The target was the C-terminal domain of the circadian clock oscillator protein KaiA from Synechocystis sp.

Target sequence: KPSHFYRNFSPQEKQEYLEDLSSQYREIILSYFSDEGTVNDLLDQFVNQAFFADLAISQILEIHMELMDEFSQHLKLEGRSEEVLLDYRLVLIDILAHLGEMYRRSIPR

Starting nanobody, numbered sequentially along its chain: EVQLVESGGGLVQPGGSLRLSCAASGFTFSAYTMSWVRQAPGKGLEWIGRITPSGWTRYNPSLKSLVTISRDNSKNTLYLQMNSLRAEDTATYYCARYDFWTGEMDYWGQGTTVTVSS

In silico complex, binder last:
């Protein structure tokens, strides 16, 4: 069980895992622009993967910040408002709330 | 036309340091996440790390203490600093650009070769 935690992955496994999560996060953000109906399923998949690997919350924040930097620059190139980045903060909050609930439920009673 | 040209490769002794450069043209460099990837002779590609437009970096965990990626957006140039080089770091080093929409590397340079040998 601890061997399935991110911190115990080999360097190659860590790289592949983070790339997969970054790709999923990108899809969540892009789906927010184009199709609100699929975002919840993508969020659930992301949250489950992070929870069962015991991924540090700081890693999720790093993925978020990395993508927001990239998205901000692209929005500027297109001449579009950066106000949509506030909506992406709500997505991060939703992810963290789901994770928090999962950890709460996992506490022995 | 998007062009990425690496330079700074060469022969270096074990324990030495080397700084590679990647000159970018044909696109708005300051808006793109960029990466370094290497390929040792007879081996597959090994991702080294990436850097966002504003300088947020992520590294291959196995290489994290050995490399530093930086960029100068005013010069359209990406850098890779490597320290404490070993024979296993002998490889061709490529810079690559991430596509915004797919998140995959879409343009690559020709590579610059680093040989670590006594």
């Amino acid at each position: 069980k601890p061997s399935h935690f991110y911190r115990n992955f080999s360097p190659q496994e860590k790289q592949e895992y983070l790339e997969d999560l970054s790709s999923q996060y990108r899809e969540i953000i892009l789906s927010y622009f184009s199709d609100e109906g699929t975002v919840n399923d993508l969020l659930d998949q992301f949250v489950n993967q992070a929870f069962f690997a015991d991924l540090a919350i700081s890693q999720i924040l790093e993925i978020h910040m990395e993508l927001m930097d990239e998205f901000s620059q692209h929005l500027k190139l297109e001449g579009r408002s950066e106000e949509v980045l506030l909506d992406y903060r709500l997505v991060l909050i939703d992810i963290l709330a789901h994770l928090g609930e999962m950890y709460r439920r996992s506490i022995p009673r | 036309e998007v062009q990425l040209v690496e330079s700074g490769g060469g022969l270096v002794q074990p324990g030495g340091s080397l700084r590679l450069s990647c000159a970018a043209s044909g696109f708005t460099f300051s808006a793109y996440t960029m990466s370094w990837v290497r390929q040792a002779p007879g081996k597959g590609l090994e991702w080294i790390g990436r850097i966002t437009p504003s300088g947020w970096t992520r590294y291959n965990p196995s290489l994290k203490s050995l490399v530093t990626i930086s960029r100068d957006n005013s010069k359209n140039t990406l850098y890779l600093q490597m320290n404490s080089l070993r024979a296993e770091d002998t490889a061709t080093y490529y810079c690559a650009r991430y596509d915004f929409w797919t998140g995959e590397m879409d343009y690559w340079g020709q590579g610059t070769t680093v040989t670590v040998s006594s």

All structures and outcomes described here were computational predictions, and none was confirmed by experiment.

In round 1, T28P in CDR1 ranked about level with the starting design. Binder Thr28 had rested against target Leu77, and proline did the same, while binder Trp56 and Arg58 picked up contacts with target Asp69 and Leu18, respectively. Either compact side chain could apparently offer the leucine a small nonpolar surface. Thr28 was retained.

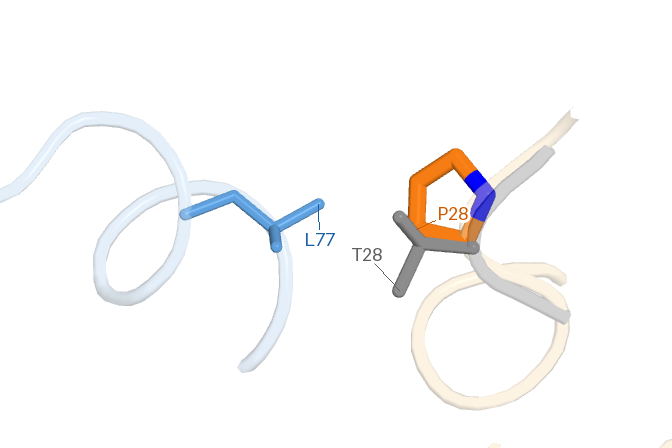
T28P is shown beside target Leu77, with the old side chain in gray, the new one in orange and target residues in blue. Only one of the repeated predictions is pictured each time, with dashes for its possible hydrogen bonds; the text goes by what most predictions agree on, which may be fewer bonds.

Round 2 introduced T52S in CDR2, which was predicted to boost binding. Binder Thr52 had lain against target Glu66 and Asp69 and hydrogen-bonded to the latter. Serine preserved the interactions with Asp69 but no longer touched Glu66. Elsewhere, binder Trp56 gained contact with target Asp69, and binder Ala31 lost contact with target Leu77. The hydroxyl was probably the useful group, and removing the methyl may have let the loop settle more comfortably against the acidic helix. This design became the running best.

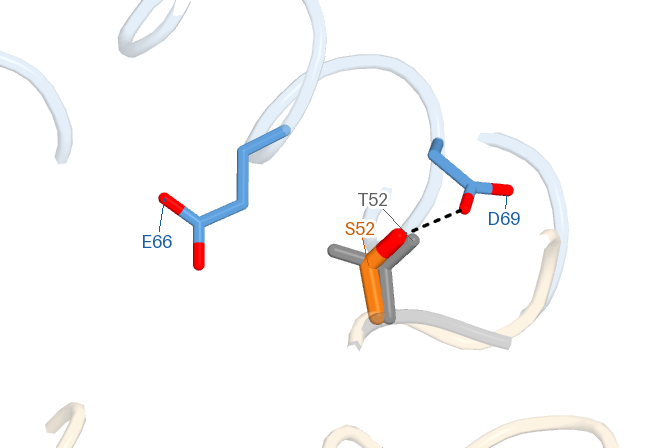
T52S is shown with target Glu66 and Asp69.

In round 3, W56R+W101L+T102R left predicted binding essentially unchanged. In CDR2, Arg56 kept the tryptophan's contact with target Met65 but not that with Asp69. In CDR3, Trp101 had leaned on target Leu30, whereas Leu101 only grazed Leu30 and Arg26, and position 102 stayed at the fringe of Arg26. Binder Ala31 regained target Leu77, and binder Arg58 formed a hydrogen bond to target Ser22. Gains and losses may have balanced, and none of the substitutions was kept.

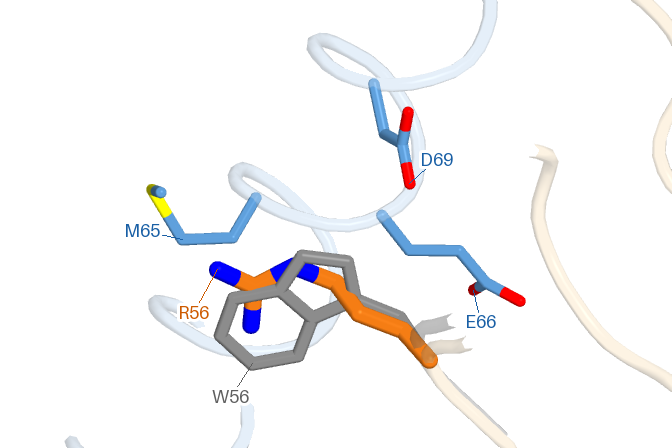
W56R is shown with target Met65, Glu66 and Asp69.

The CDR1 substitution A31Q, in round 4, was expected to reduce affinity. Alanine had sat against target Gln73 and made a backbone hydrogen bond with target His74. Glutamine kept that bond but lay against His74 and Leu77 instead. Although binder Arg58 gained a hydrogen bond to target Ser22, binder Thr28 and Pro61 parted from target Leu77 and Pro11, respectively. The longer side chain may have displaced Thr28 and shifted the binder slightly. Ala31 stayed.

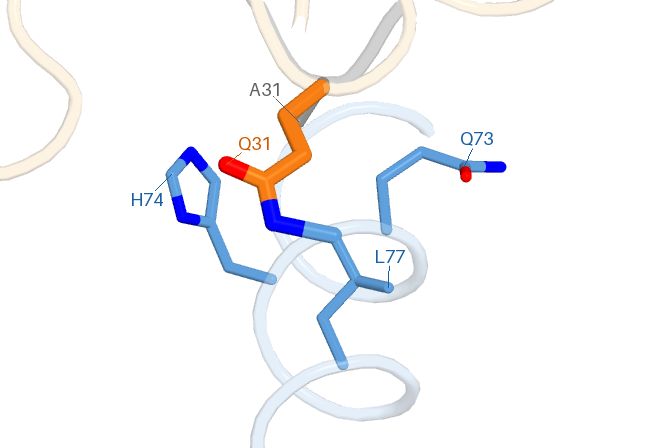
A31Q is shown with target Gln73, His74 and Leu77.

Round 5 tested W56S, and the design ranked far lower than the running best. The binder's indole ring had covered target Met65 and Asp69, but serine found no lasting contact. Binder Pro53 also lost target Asp69, and framework Pro61 lost target Pro11 and Gln15, while binder Ala31 drew closer to target His74 and Leu77. A large side chain at position 56 therefore seemed to help seat CDR2 and the adjoining framework. The substitution was discarded.

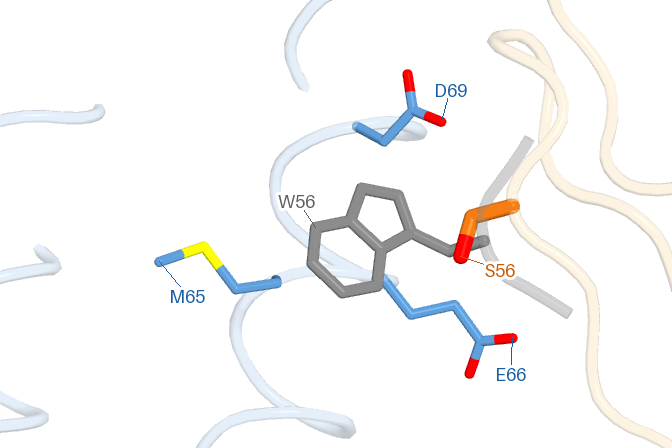
W56S is shown with target Met65, Glu66 and Asp69.

In round 6, W56Y was predicted to boost binding slightly. Tyrosine maintained the contacts with target Met65 and Asp69 and added one with Glu66. Its smaller ring still offered a broad face to the helix and may have fitted among these side chains a little better than the indole had. The running best now carried T52S+W56Y.

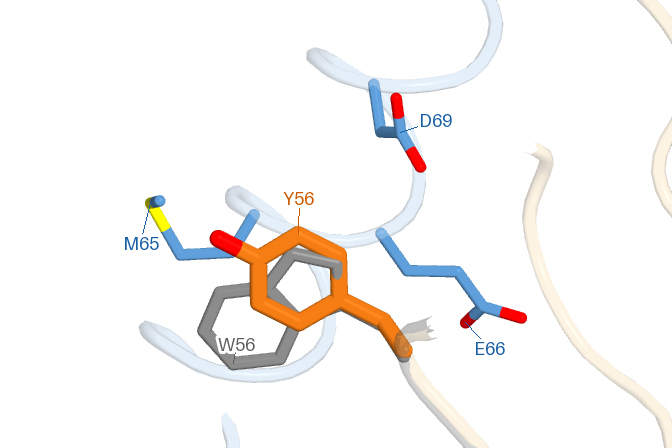
W56Y is shown with target Met65, Glu66 and Asp69.

Round 7 combined T28P+T33L+W101L, which was expected to reduce affinity sharply. In the running best, binder Thr28 touched target Leu77, Thr33 in CDR1 brushed target Glu70, and Trp101 lay on target Leu30. The variant could not be placed reliably on the target, so its contacts offered no explanation. T28P alone had been neutral in the starting design, but the loss here could not be assigned to any one substitution. The set was dropped.

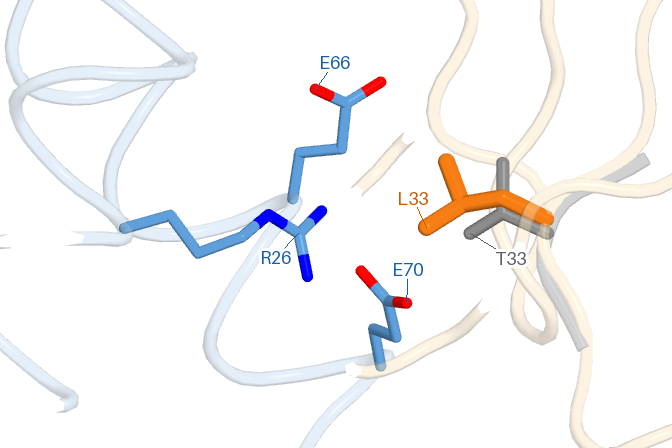
T33L is shown with target Arg26, Glu66 and Glu70.

With F100W in CDR3, the design of round 8 ranked about the same as the running best. Like phenylalanine, tryptophan nestled against target Glu70, Phe71 and His74 and made a backbone hydrogen bond with target Arg26. Binder Ala31 exchanged target Gln73 for Leu77, binder Arg58 gained a salt bridge to target Glu19, and binder Arg50 lost its close packing with target Glu66. The site appeared to accommodate either ring, and Phe100 was left in place.

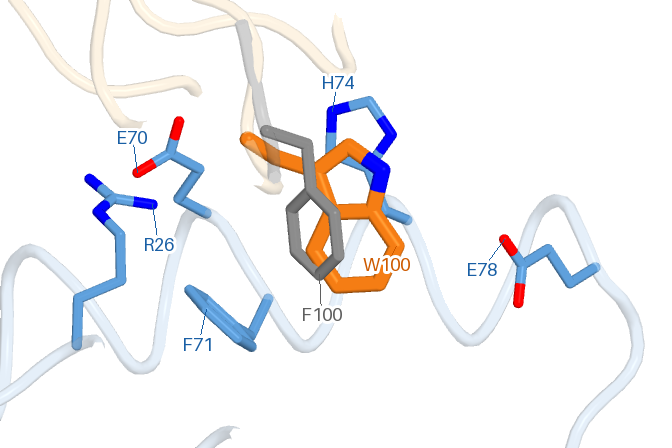
F100W is shown with target Arg26, Glu70, Phe71, His74 and Glu78.

In round 9, R50H+W101Y+T102V was predicted to diminish binding greatly. Arg50 in CDR2 had formed salt bridges with target Glu19 and Glu66, whereas the shorter, mostly neutral histidine only touched and hydrogen-bonded to Glu66. Binder Tyr101 traded the contact with target Leu30 for a hydrogen bond to target Glu78, and Val102 remained marginal. Binder Ala31 and Tyr56 lost target Gln73 and Glu66, respectively, though Arg58 gained a hydrogen bond to target Ser22. The missing salt bridges were a plausible cause, but the CDR3 substitutions could also have contributed. The running best was unchanged.

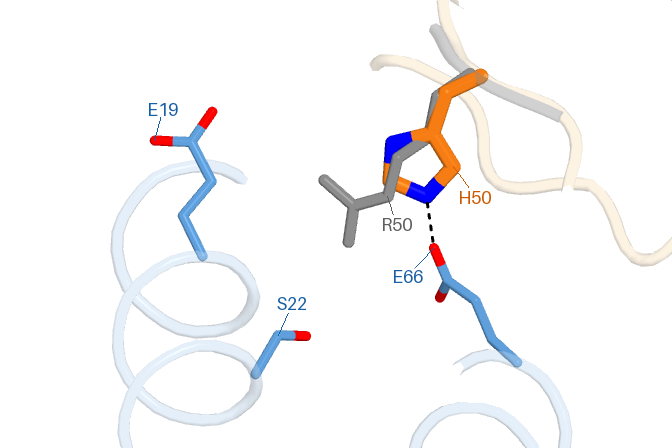
R50H is shown with target Glu19, Ser22 and Glu66.

Round 10 brought together T33R+R50A+R58W and ranked far lower. These substitutions removed binder Arg50, which had paired with target Glu19 and Glu66, and binder Arg58, which had also paired with Glu66. No dependable binding geometry emerged for the variant. An arginine at position 33, where threonine had skimmed target Glu70, apparently could not replace those charges, although the individual effects were not separated. Nothing was carried forward.

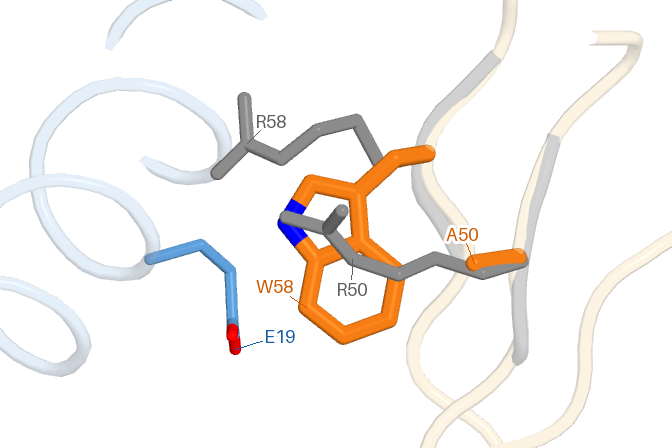
R58W and R50A are shown near target Glu19, with the previous binder superimposed on the new pose.

In round 11, Y56R+F100W+W101L was expected to enhance affinity. Binder Arg56 touched target Met65 but gave up the tyrosine's contacts with Glu66 and Asp69. Trp100 preserved the backbone hydrogen bond with target Arg26 and the packing against Glu70, Phe71 and His74, while Leu101 only skirted target Arg26 and Leu30, where Trp101 had rested on the latter. These contacts did not explain the gain. Because F100W alone had been neutral, the effect may have depended on context, such as a smaller neighbor beside Trp100 or added positive charge near the acidic helix. All three substitutions joined T52S in the running best.

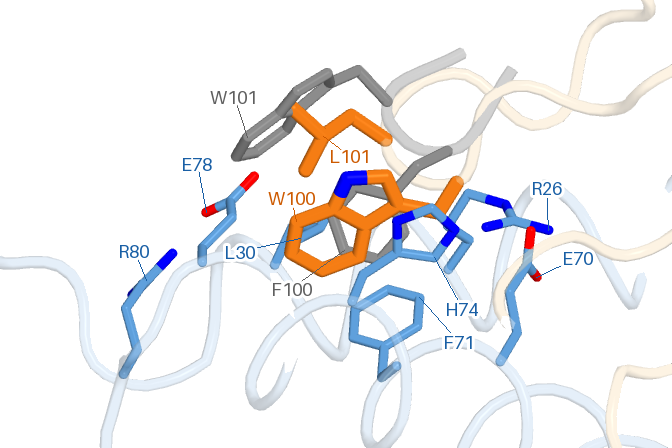
F100W and W101L are shown with target Arg26, Leu30, Glu70, Phe71, His74, Glu78 and Arg80.

R56S, in round 12, was predicted to diminish binding severely. Binder Arg56 had reached target Met65, and with serine the position of the whole nanobody became uncertain. Together with round 5, this suggested that serine was too short to support this part of CDR2 against the helix. Arg56 was retained.

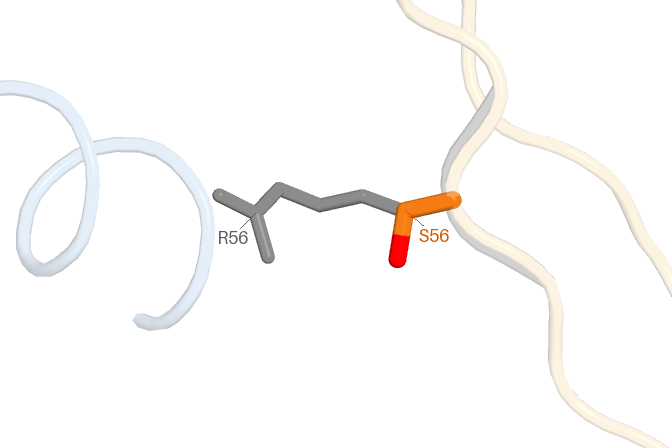
R56S is shown with the previous binder superimposed on the new pose and no target residue near enough to draw.

Round 13 examined R56F, which was expected to leave affinity much as it was. Phenylalanine lay against target Glu62 and Glu66 in place of the arginine's partner, Met65. Neither a positive charge nor contact with Met65 itself therefore seemed essential, provided that the side chain was large enough to reach the helix. The running best kept Arg56.

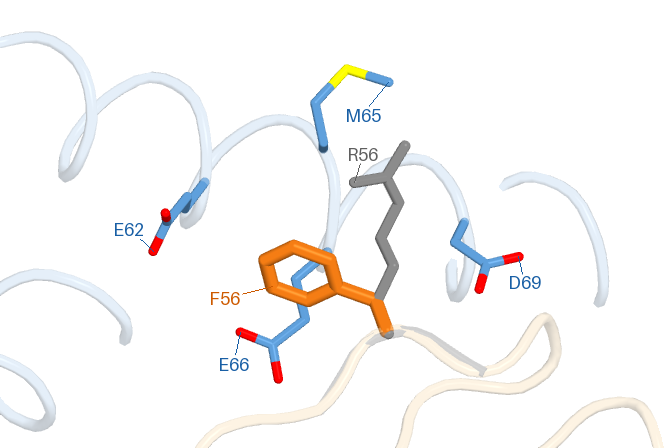
R56F is shown with target Glu62, Met65, Glu66 and Asp69.

In round 14, the reversion W100F ranked lower. Phenylalanine met the same target residues, Glu70, Phe71 and His74, and kept the backbone hydrogen bond with Arg26. The only contact lost was between binder Ala31 and target Gln73. This comparison isolated a benefit of Trp100 alongside Arg56 and Leu101 that had been absent alongside Tyr56 and Trp101. The larger ring may have filled the site better in this setting, and it was kept.

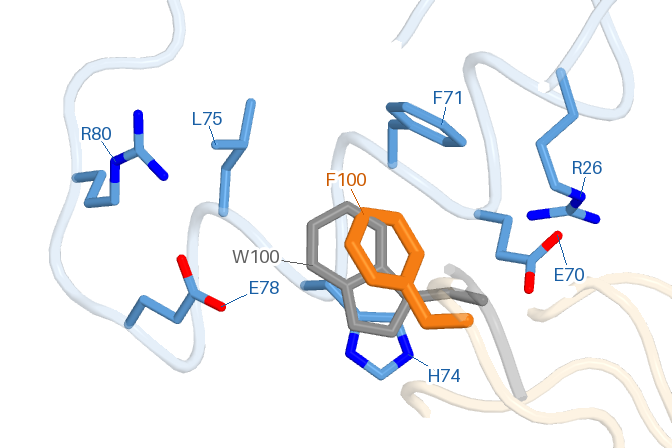
W100F is shown with target residues including Arg26, Glu70, Phe71 and His74.

Round 15 altered CDR3 with W100F+T102V+M105F, and a large reduction in affinity was predicted. Beforehand, binder Trp100 had rested on target Glu70, Phe71 and His74, Thr102 had scarcely reached target Arg26, and Met105 had made no consistent target contact. The variant yielded no trustworthy complex. W100F had already been unfavorable alone, and the other substitutions may have added to the loss by changing the shape of the loop. None was adopted.

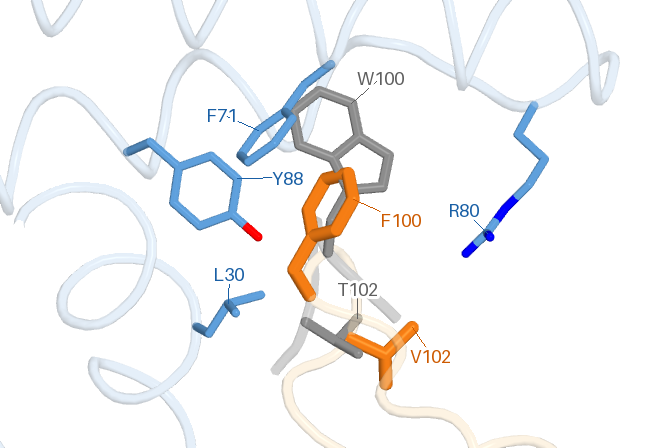
W100F and T102V are shown with target Leu30, Phe71, Arg80 and Tyr88, with the previous binder superimposed on the new pose.

In round 16, T33L on its own ranked slightly higher. Binder Thr33 had hardly reached target Glu70, whereas leucine lay against both Glu66 and Glu70. The longer nonpolar side chain probably filled a gap beside the methylene groups of these glutamates. Its presence in the unfavorable combination of round 7 had thus been a poor guide to its effect here. T33L entered the running best.

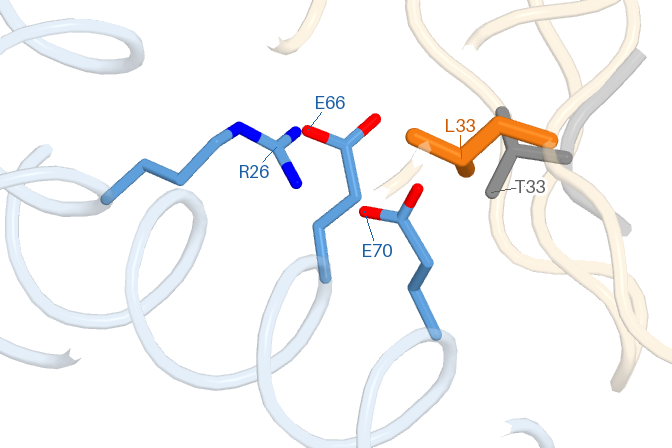
T33L is shown with target Arg26, Glu66 and Glu70.

Round 17 tested L101Y, which was predicted to diminish binding markedly. Binder Leu101 had made only glancing contact with target Arg26 and Leu30, yet the tyrosine variant had no well-defined placement on the target. The contacts did not account for this, and bulk alone was an unlikely reason, since earlier designs had accommodated tryptophan there. Leu101 was retained.

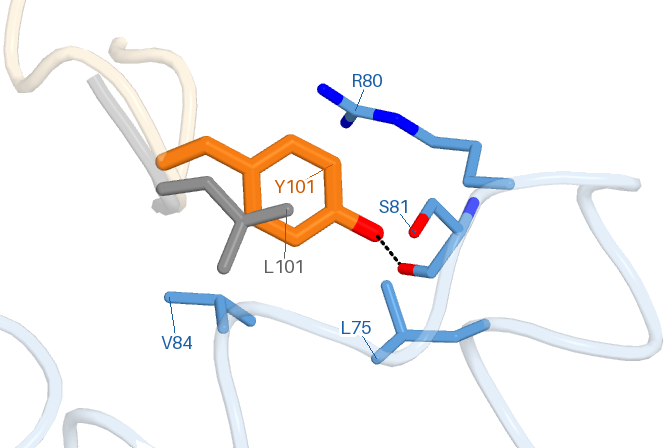
L101Y is shown with target Leu75, Arg80, Ser81 and Val84, with the previous binder superimposed on the new pose.

The best design overall was that of round 16, which carried T33L+T52S+W56R+F100W+W101L. It ranked far higher than the starting nanobody, and its interface was predicted with confidence.

Final sequence: EVQLVESGGGLVQPGGSLRLSCAASGFTFSAYLMSWVRQAPGKGLEWIGRISPSGRTRYNPSLKSLVTISRDNSKNTLYLQMNSLRAEDTATYYCARYDWLTGEMDYWGQGTTVTVSS

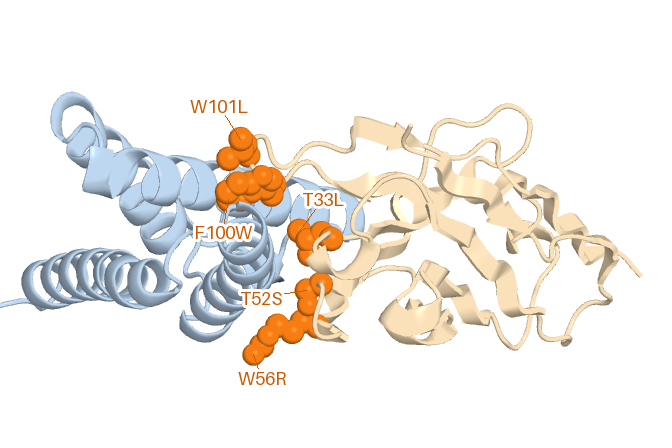
The final complex is shown with the target in pale blue, the binder in pale orange and the side chains that differ from the start as orange spheres.

Taken together, the predictions favored a binder that laid CDR2 along the acidic helical surface of KaiA. Binder Arg50 paired with target Glu19 and Glu66, and binder Arg58 paired with Glu66 and hydrogen-bonded to target Ser22. The small hydroxyl-bearing residues Ser52 and Ser54 held target Asp69, with Pro53 against the helix between them. Position 56 called for a large side chain, either aromatic or arginine. In CDR3, an aromatic residue at position 100 covered target Glu70, Phe71 and His74, and tryptophan was preferred when Arg56 and Leu101 accompanied it. In CDR1, alanine was favored over glutamine at position 31, and leucine had a slight edge over threonine at position 33. Framework Trp47, Asn60, Pro61 and Ser62 completed the modelled interface at target Pro11 and Gln15, but were never varied.

The predictions argued most clearly against serine at binder position 56 and tyrosine at position 101. They also disfavored both designs that lacked Arg50, although its removal was never tested alone. Because the same substitution could fare differently in different company, these preferences were best supported in the backgrounds in which they were tested.